Nanobody design against an acyl carrier protein

This site poses the problem of holding a mostly small-sided, nonpolar surface that has polar and charged groups mixed in. A binder must cover leucine, valine, proline and alanines, spread over helices and loops, without burying the neighboring lysine and acids unpaired. The target is an acyl carrier protein from Naviculales, and the binder is a nanobody. All structures and outcomes here are computed, and none has been checked by experiment.

Target sequence: MFSAARLVASRVATRATSHAIMGALRPPPPSLAYTMRHFSAPPAFLDPAEVLDRIVTVVKNFDQVDPAKVNPAVKFADDLGLDSLDIVEVVMAIEDEFAIEIPDQEADKMSSIADAVEYISTHPMAK

Starting nanobody: QVQLVESGGGLVQPGRSLRLSCAASGYISRFSLMAWYRQAPGKQRELVASIFSNGVTYYADSVKGRFTISRDNGKNTVYLQMNSLKPEDTAVYYCNVGVREYWGQGTQVTVSS

Predicted starting complex, target first:
């Protein structure tokens, strides 16, 4: 197996990420900025406001969902009238929107838009 | 059991401001969502604004730009700064914690000349 660490090892060393540079308010060395542009950025959580907007849009696109009822404080079953199959479809649509898979045990806990926003906002691989 | 205590309501003239507060007390696990709802006479209770523990906010269109929700996680307290109040903002305002799990008793806001 390739070591992903070997592929990226030179990228982690001395490449002061934003953490090391933030307090200095100086442009990073050219090699550091260059290195960051050549690789996928380190896991950076999506902007939580963007996540909320995208999840709201996904949920509003379901035919049986009244768009006027959609807000962060809705529960899928109680407020939107979705049955268990509908909720599975909503979770799958969220997976597709953010290009991730949600483990069954996390999907089972996801009963509201707030739950989904929290999960996606803390997911390092969500796109 | 969680108790919610709202304050800051009252009677004000149009164009004025009020600041609502709601302190949650009792045993609570970390709440991801705190919110303000309102209910005008003859209407259903509606979401006004909400705020996640990470600071993300949501506003109903009717209040966007005029109201600001904020929270102090150390005090389990949520605030609603209501500026440029209009007669249509007249309602009982309810504090909510835990995605409609816990409710305050409400505080009356009346906007009238």
């Amino acid at each position: 197996m390739f070591s992903a660490a070997r592929l990226v090892a030179s990228r982690v060393a001395t490449r002061a990420t934003s953490h090391a540079i933030m307090g200095a308010l100086r442009p990073p060395p050219p090699s550091l900025a260059y290195t960051m542009r050549h690789f996928s950025a380190p896991p950076a959580f999506l902007d939580p406001a963007e996540v909320l907007d995208r999840i709201v849009t996904v949920v509003k696109n379901f035919d049986q969902v009244d768009p006027a009822k959609v807000n962060p404080a809705v529960k899928f079953a109680d407020d939107l009238g979705l049955d268990s199959l509908d909720i599975v479809e909503v979770v799958m649509a969220i997976e597709d929107e953010f290009a991730i898979e949600i483990p069954d045990q996390e999907a089972d806990k996801m009963s509201s838009i707030a739950d989904a926003v929290e999960y996606i906002s803390t997911h390092p691989m969500a796109k | 059991q969680v108790q919610l205590v709202e304050s800051g309501g009252g009677l004000v003239q149009p164009g004025r401001s009020l600041r609502l507060s709601c302190a949650a007390s009792g045993y609570i696990s970390r709440f991801s969502l705190m919110a303000w709802y309102r209910q005008a006479p003859g209407k259903q209770r509606e979401l006004v604004a909400s705020i996640f523990s990470n600071g993300v906010t949501y506003y109903a269109d009717s209040v966007k730009g005029r109201f600001t929700i904020s929270r102090d996680n150390g005090k389990n307290t949520v605030y609603l700064q209501m500026n440029s109040l209009k007669p249509e903002d007249t309602a009982v305002y309810y504090c909510n914690v835990g995605v409609r799990e816990y409710w305050g008793q409400g505080t009356q806001v009346t906007v009238s000349s």

Numbering is sequential along each chain, not by an antibody scheme. Each mutant is compared with the parent sequence, the best design up to that point.

Mutant 1. F to A at position 52, in CDR2, is predicted to bind more weakly. The parent's ring lies against target P72, A114 and V117, and the mutant has no reliable binding pose. A methyl group probably cannot span these nonpolar residues.

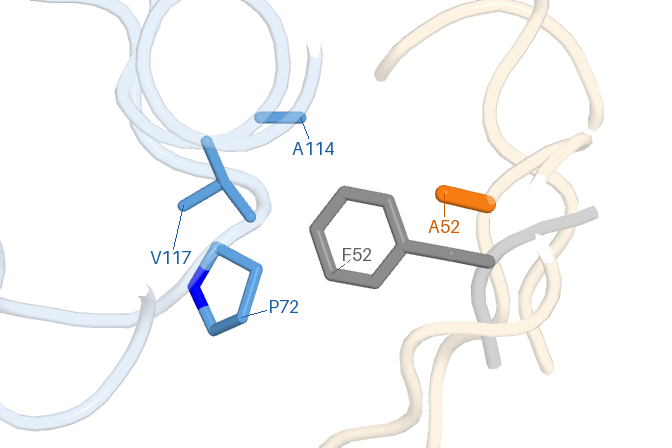
F to A at position 52 near target P72, A114 and V117, with the old side chain gray, the new one orange and target residues blue. The close-ups each come from a single predicted structure, whose polar contacts are dashed; the text follows the consensus of the predictions, so the two can differ.

Mutant 2. With F to I at position 52 and Y to N at position 58, both in CDR2, computed binding goes down. The parent's Y58 rests on target L52, N71 and P72. Two aromatic rings are removed together and no convincing complex forms, so neither mutation can be blamed alone.

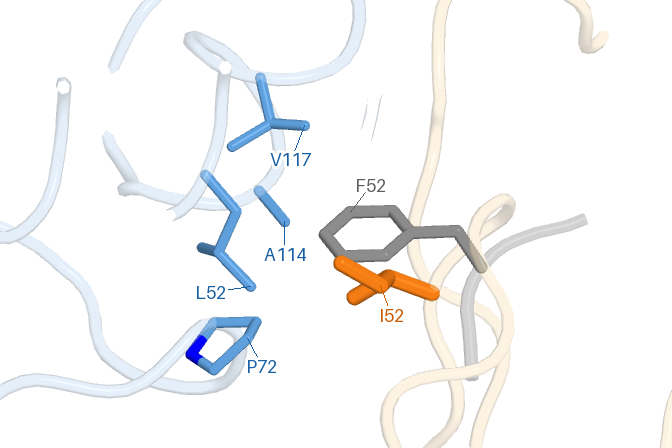
F to I at position 52, with target L52, P72, A114 and V117.

Mutant 3. T to F at position 57 and Y to M at position 58 in CDR2, with V to M at position 99 in CDR3, are strongly disfavored by the calculation. In the parent, T57 only grazes target L52, while V99 sits on target A73 and K75. The mutant's placement is uncertain. Flexible methionines may fit less snugly than the ring and compact valine they replace.

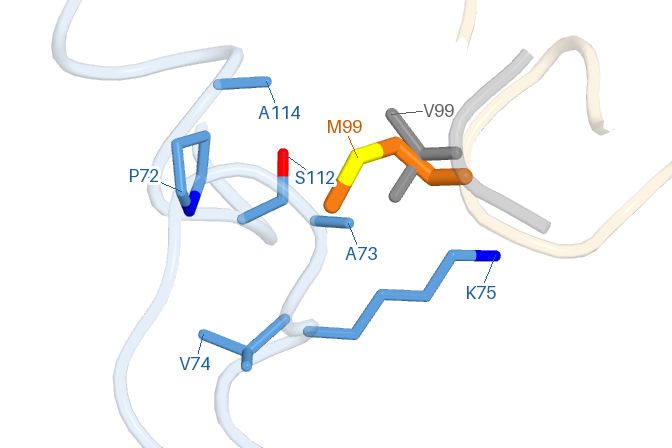
V to M at position 99, overlaid on the parent's pose, near target A73, K75 and A114.

Mutant 4. Combining F to L at position 52, V to Y at position 56 (CDR2) and R to N at position 100 (CDR3) sends computed binding sharply down. The parent's V56 contacts target P48 and L52, and its R100 hydrogen-bonds to the target A73 backbone and pairs with target D79. With nonpolar packing and charge altered at once, no dependable pose remains.

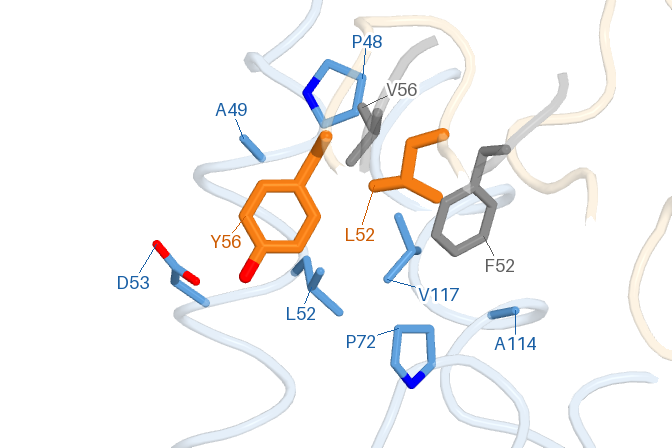
F to L at position 52 and V to Y at position 56, with target P48, L52, P72 and V117.

Mutant 5. S to E at position 50, F to W at position 52 and Y to F at position 58, all in CDR2, are computed to be very unfavorable. The parent's S50 just brushes target P72, and the mutant cannot be placed with confidence. Burying a carboxylate beside proline could be costly, as could enlarging the ring at 52.

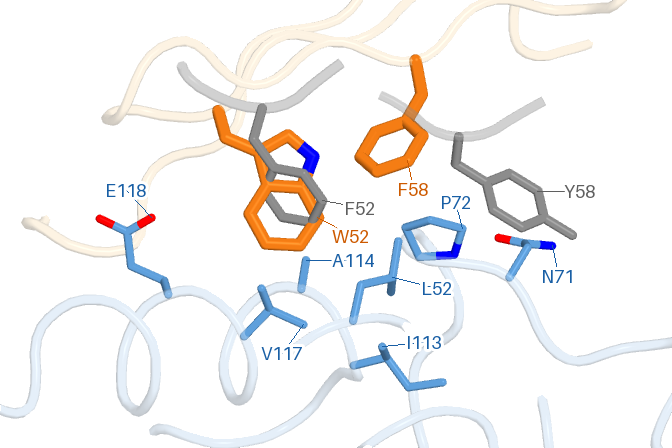
F to W at position 52 and Y to F at position 58, with target L52, N71, P72 and V117.

Mutant 6. Y to W at position 58 is predicted to bind much more tightly. The indole keeps target N71 and P72 and gives up target L52, which binder F52 now reaches. Its broader face plausibly suits the proline and adjacent amide. The gain comes even though binder R100 moves near the like charge of target K75. This becomes the parent sequence.

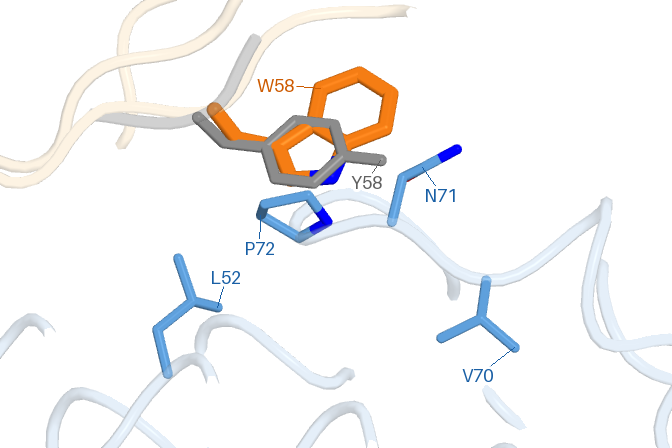
Y to W at position 58, with target L52, V70, N71 and P72.

Mutant 7. For F to W at position 52 alone, computed binding drops steeply. The phenyl ring touches target L52, P72, A114 and V117, whereas the indole yields no trustworthy pose. The space among these residues seems too confined for a fused ring.

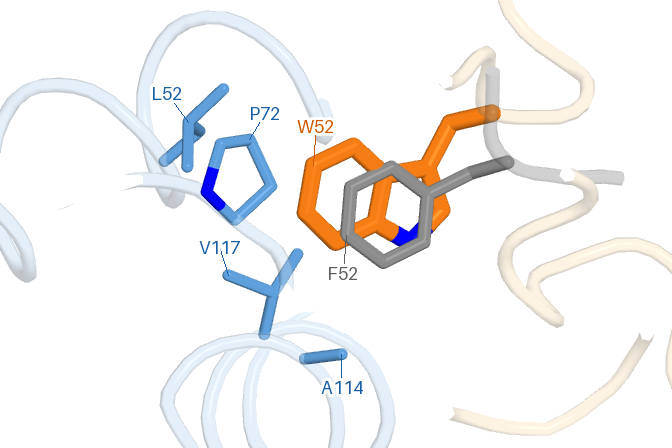
F to W at position 52, with target L52, P72, A114 and V117.

Mutant 8. The calculation heavily disfavors F to G at position 52 with W to Q at position 58. Both parent rings contact target P72, and without them the model finds no settled complex. Glycine has no side chain, and polar glutamine likely replaces little of the indole's surface.

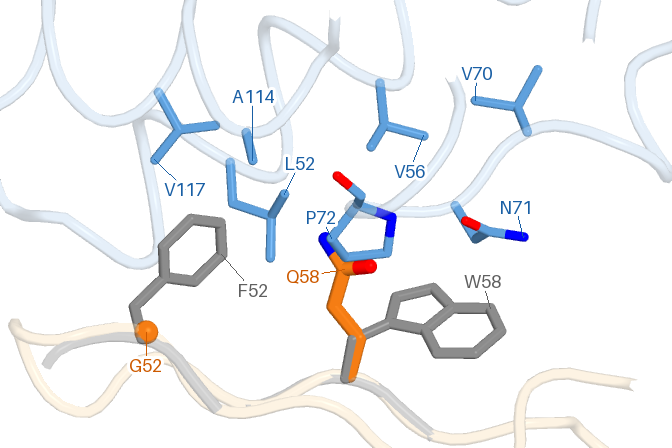
F to G at position 52 and W to Q at position 58, overlaid on the parent's pose, near target L52, N71 and P72.

Mutant 9. R to W at position 100 is predicted to bind far more weakly. The salt bridge to target D79 and hydrogen bond to target A73 disappear, and tryptophan only skims A73, although binder W58 regains target L52. A bulky ring may be ill suited to this polar edge, so the lost salt bridge need not be the cause.

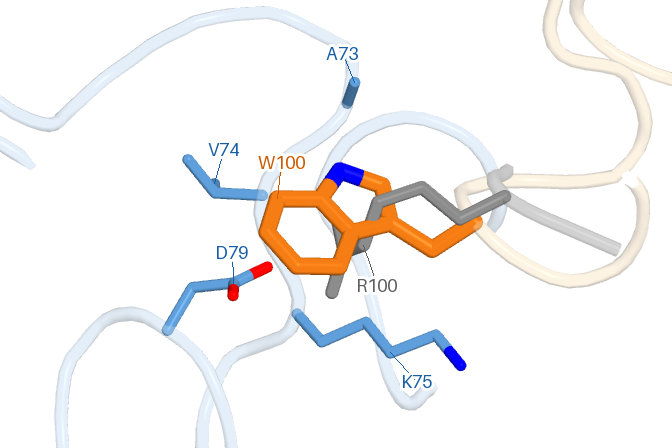
R to W at position 100, with target A73, K75 and D79.

Mutant 10. L to V at position 33, in CDR1, is computed to be highly unfavorable. In the current parent, leucine lies against target P72 and A73, while valine leaves the pose unresolved. The shorter, beta-branched side chain probably fits this loop poorly.

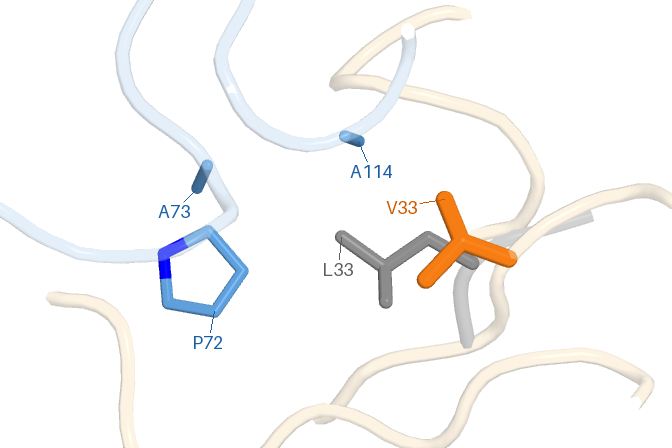
L to V at position 33, with target P72, A73 and A114.

Mutant 11. With S to N at position 53 and N to S at position 54, in CDR2, computed binding goes up. Position 53 has no stable target contact before or after, and position 54 stays on target P48. Binder S32 newly touches target E118, but the contacts offer no clear explanation. Both mutations enter the parent sequence.

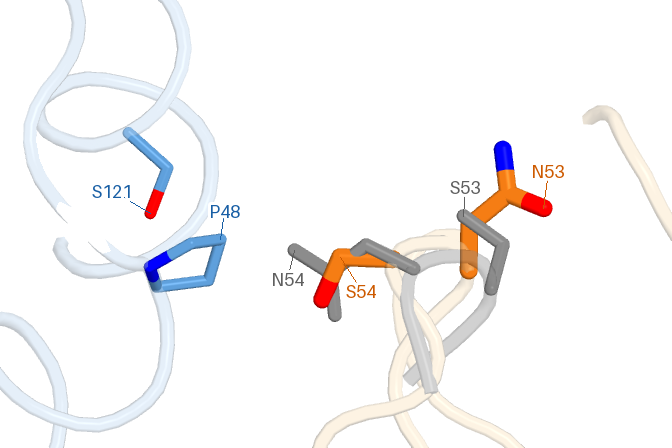
S to N at position 53 and N to S at position 54, with target P48 and S121.

Mutant 12. L to D at position 33 plus F to W at position 52 makes computed binding fall a long way. The parent's L33 now covers target P72, A73 and A114, beside the patch under F52, and the mutant has no credible pose. Aspartate would bring charge onto a nonpolar surface, and W52 was already disfavored alone.

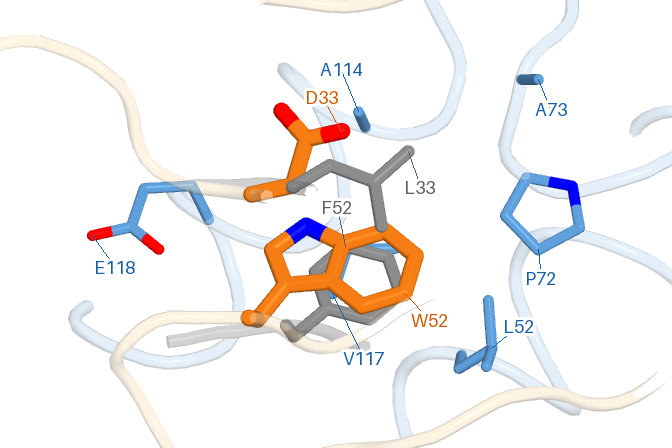
L to D at position 33 and F to W at position 52, with target L52, P72, A73, A114 and V117.

Mutant 13. S to I at position 32 and M to L at position 34 in CDR1, with R to G at position 100, are favored by the calculation. Where S32 met only target E118, I32 also reaches A114 and D115, plausibly adding nonpolar cover on that helix. Position 34 stays off the interface, and G100 gives up the salt bridge to target D79. Binder V99 gains a backbone hydrogen bond to target K75, and framework L47 gains target A73. Credit cannot be divided, and all three mutations are carried forward.

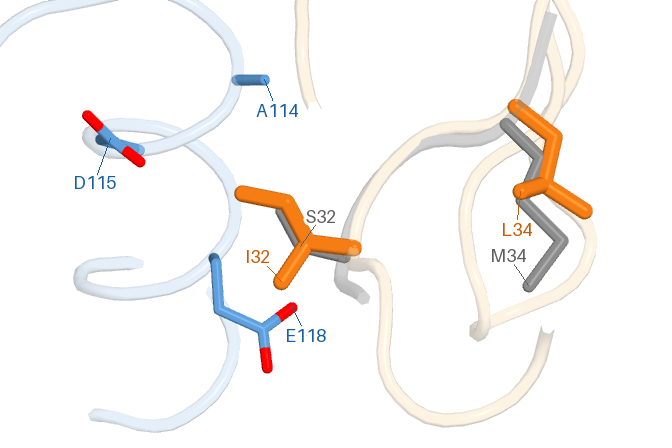
S to I at position 32 and M to L at position 34, with target A114, D115 and E118.

Mutant 14. L to F at position 33 with V to L at position 99 is predicted to bind much more weakly. F33 keeps leucine's partners. L99 retains target A73 and the backbone hydrogen bond, but shifts its packing from target K75 to A114, which binder I32 loses. The two larger side chains may crowd this area.

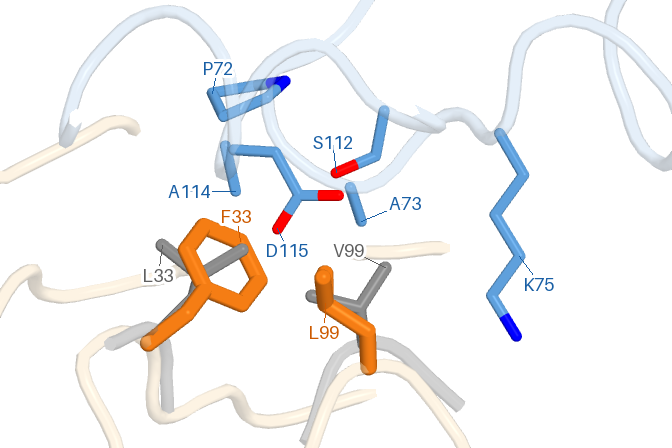
L to F at position 33 and V to L at position 99, with target P72, A73, K75 and A114.

Mutant 15. F to Y at position 52 is markedly disfavored by the calculation. Tyrosine keeps target L52, P72, A114 and V117, but binder L33 loses target P72. The added hydroxyl may be hard to bury or may disturb neighboring packing.

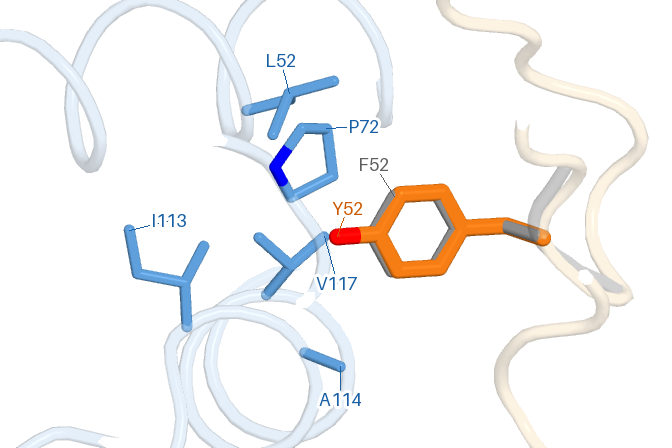
F to Y at position 52, with target L52, P72, A114 and V117.

Mutant 16. Computed binding is far lower with S to I at position 50, F to Y at position 52 and V to T at position 99. No pose is well supported. Y52 is unfavorable by itself, so the effects of extra bulk beside target P72 and a hydroxyl beside target A73 and K75 remain unknown.

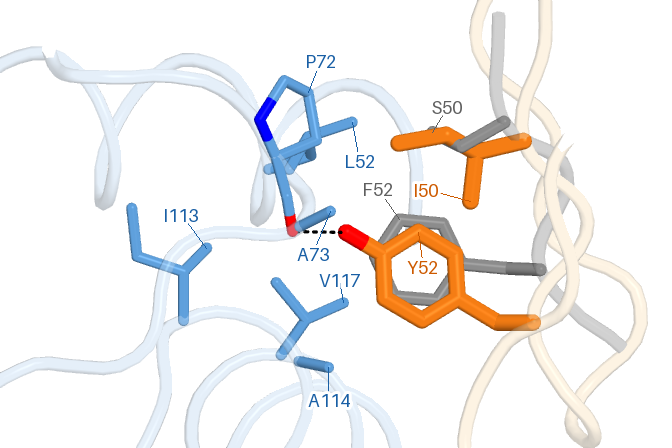
S to I at position 50 and F to Y at position 52, with target L52, P72, A73 and A114.

The best design is mutant 13, which carries I32, L34, N53, S54, W58 and G100. It has a confidently modelled interface and is predicted to bind much more tightly than the starting nanobody.

Final sequence: QVQLVESGGGLVQPGRSLRLSCAASGYISRFILLAWYRQAPGKQRELVASIFNSGVTWYADSVKGRFTISRDNGKNTVYLQMNSLKPEDTAVYYCNVGVGEYWGQGTQVTVSS

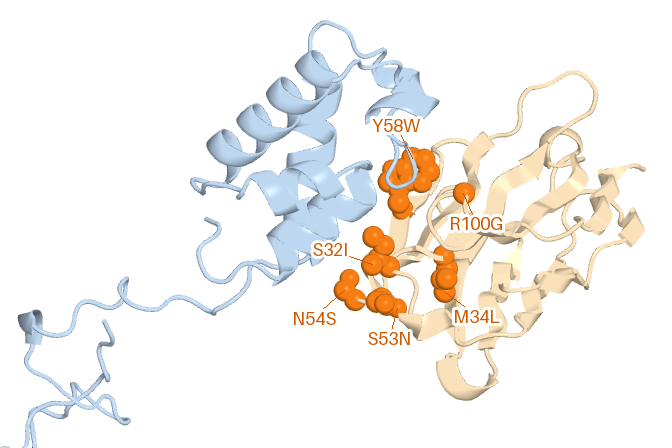
The final complex, with the target pale blue, the binder pale orange and side chains that differ from the start as orange spheres.

The predictions favor closely fitted nonpolar side chains around target P72, A73 and A114. On the binder, they favor phenylalanine at 52, tryptophan at 58 over target N71 and P72, and leucine at 33. Around that center, I32 lies along the helix bearing target A114, L47 meets target N71 and A73, S54 and V56 cover target P48, and V99 packs and hydrogen-bonds at target K75. The salt bridge to target D79 appears dispensable, at least alongside I32 and L34.

The clearest things to avoid, each computed to be unfavorable alone, are alanine, tryptophan or tyrosine at 52, valine at 33 and tryptophan at 100. Charge at 33 or 50 and replacements for V99 are disfavored only in combinations, so those warnings are less certain.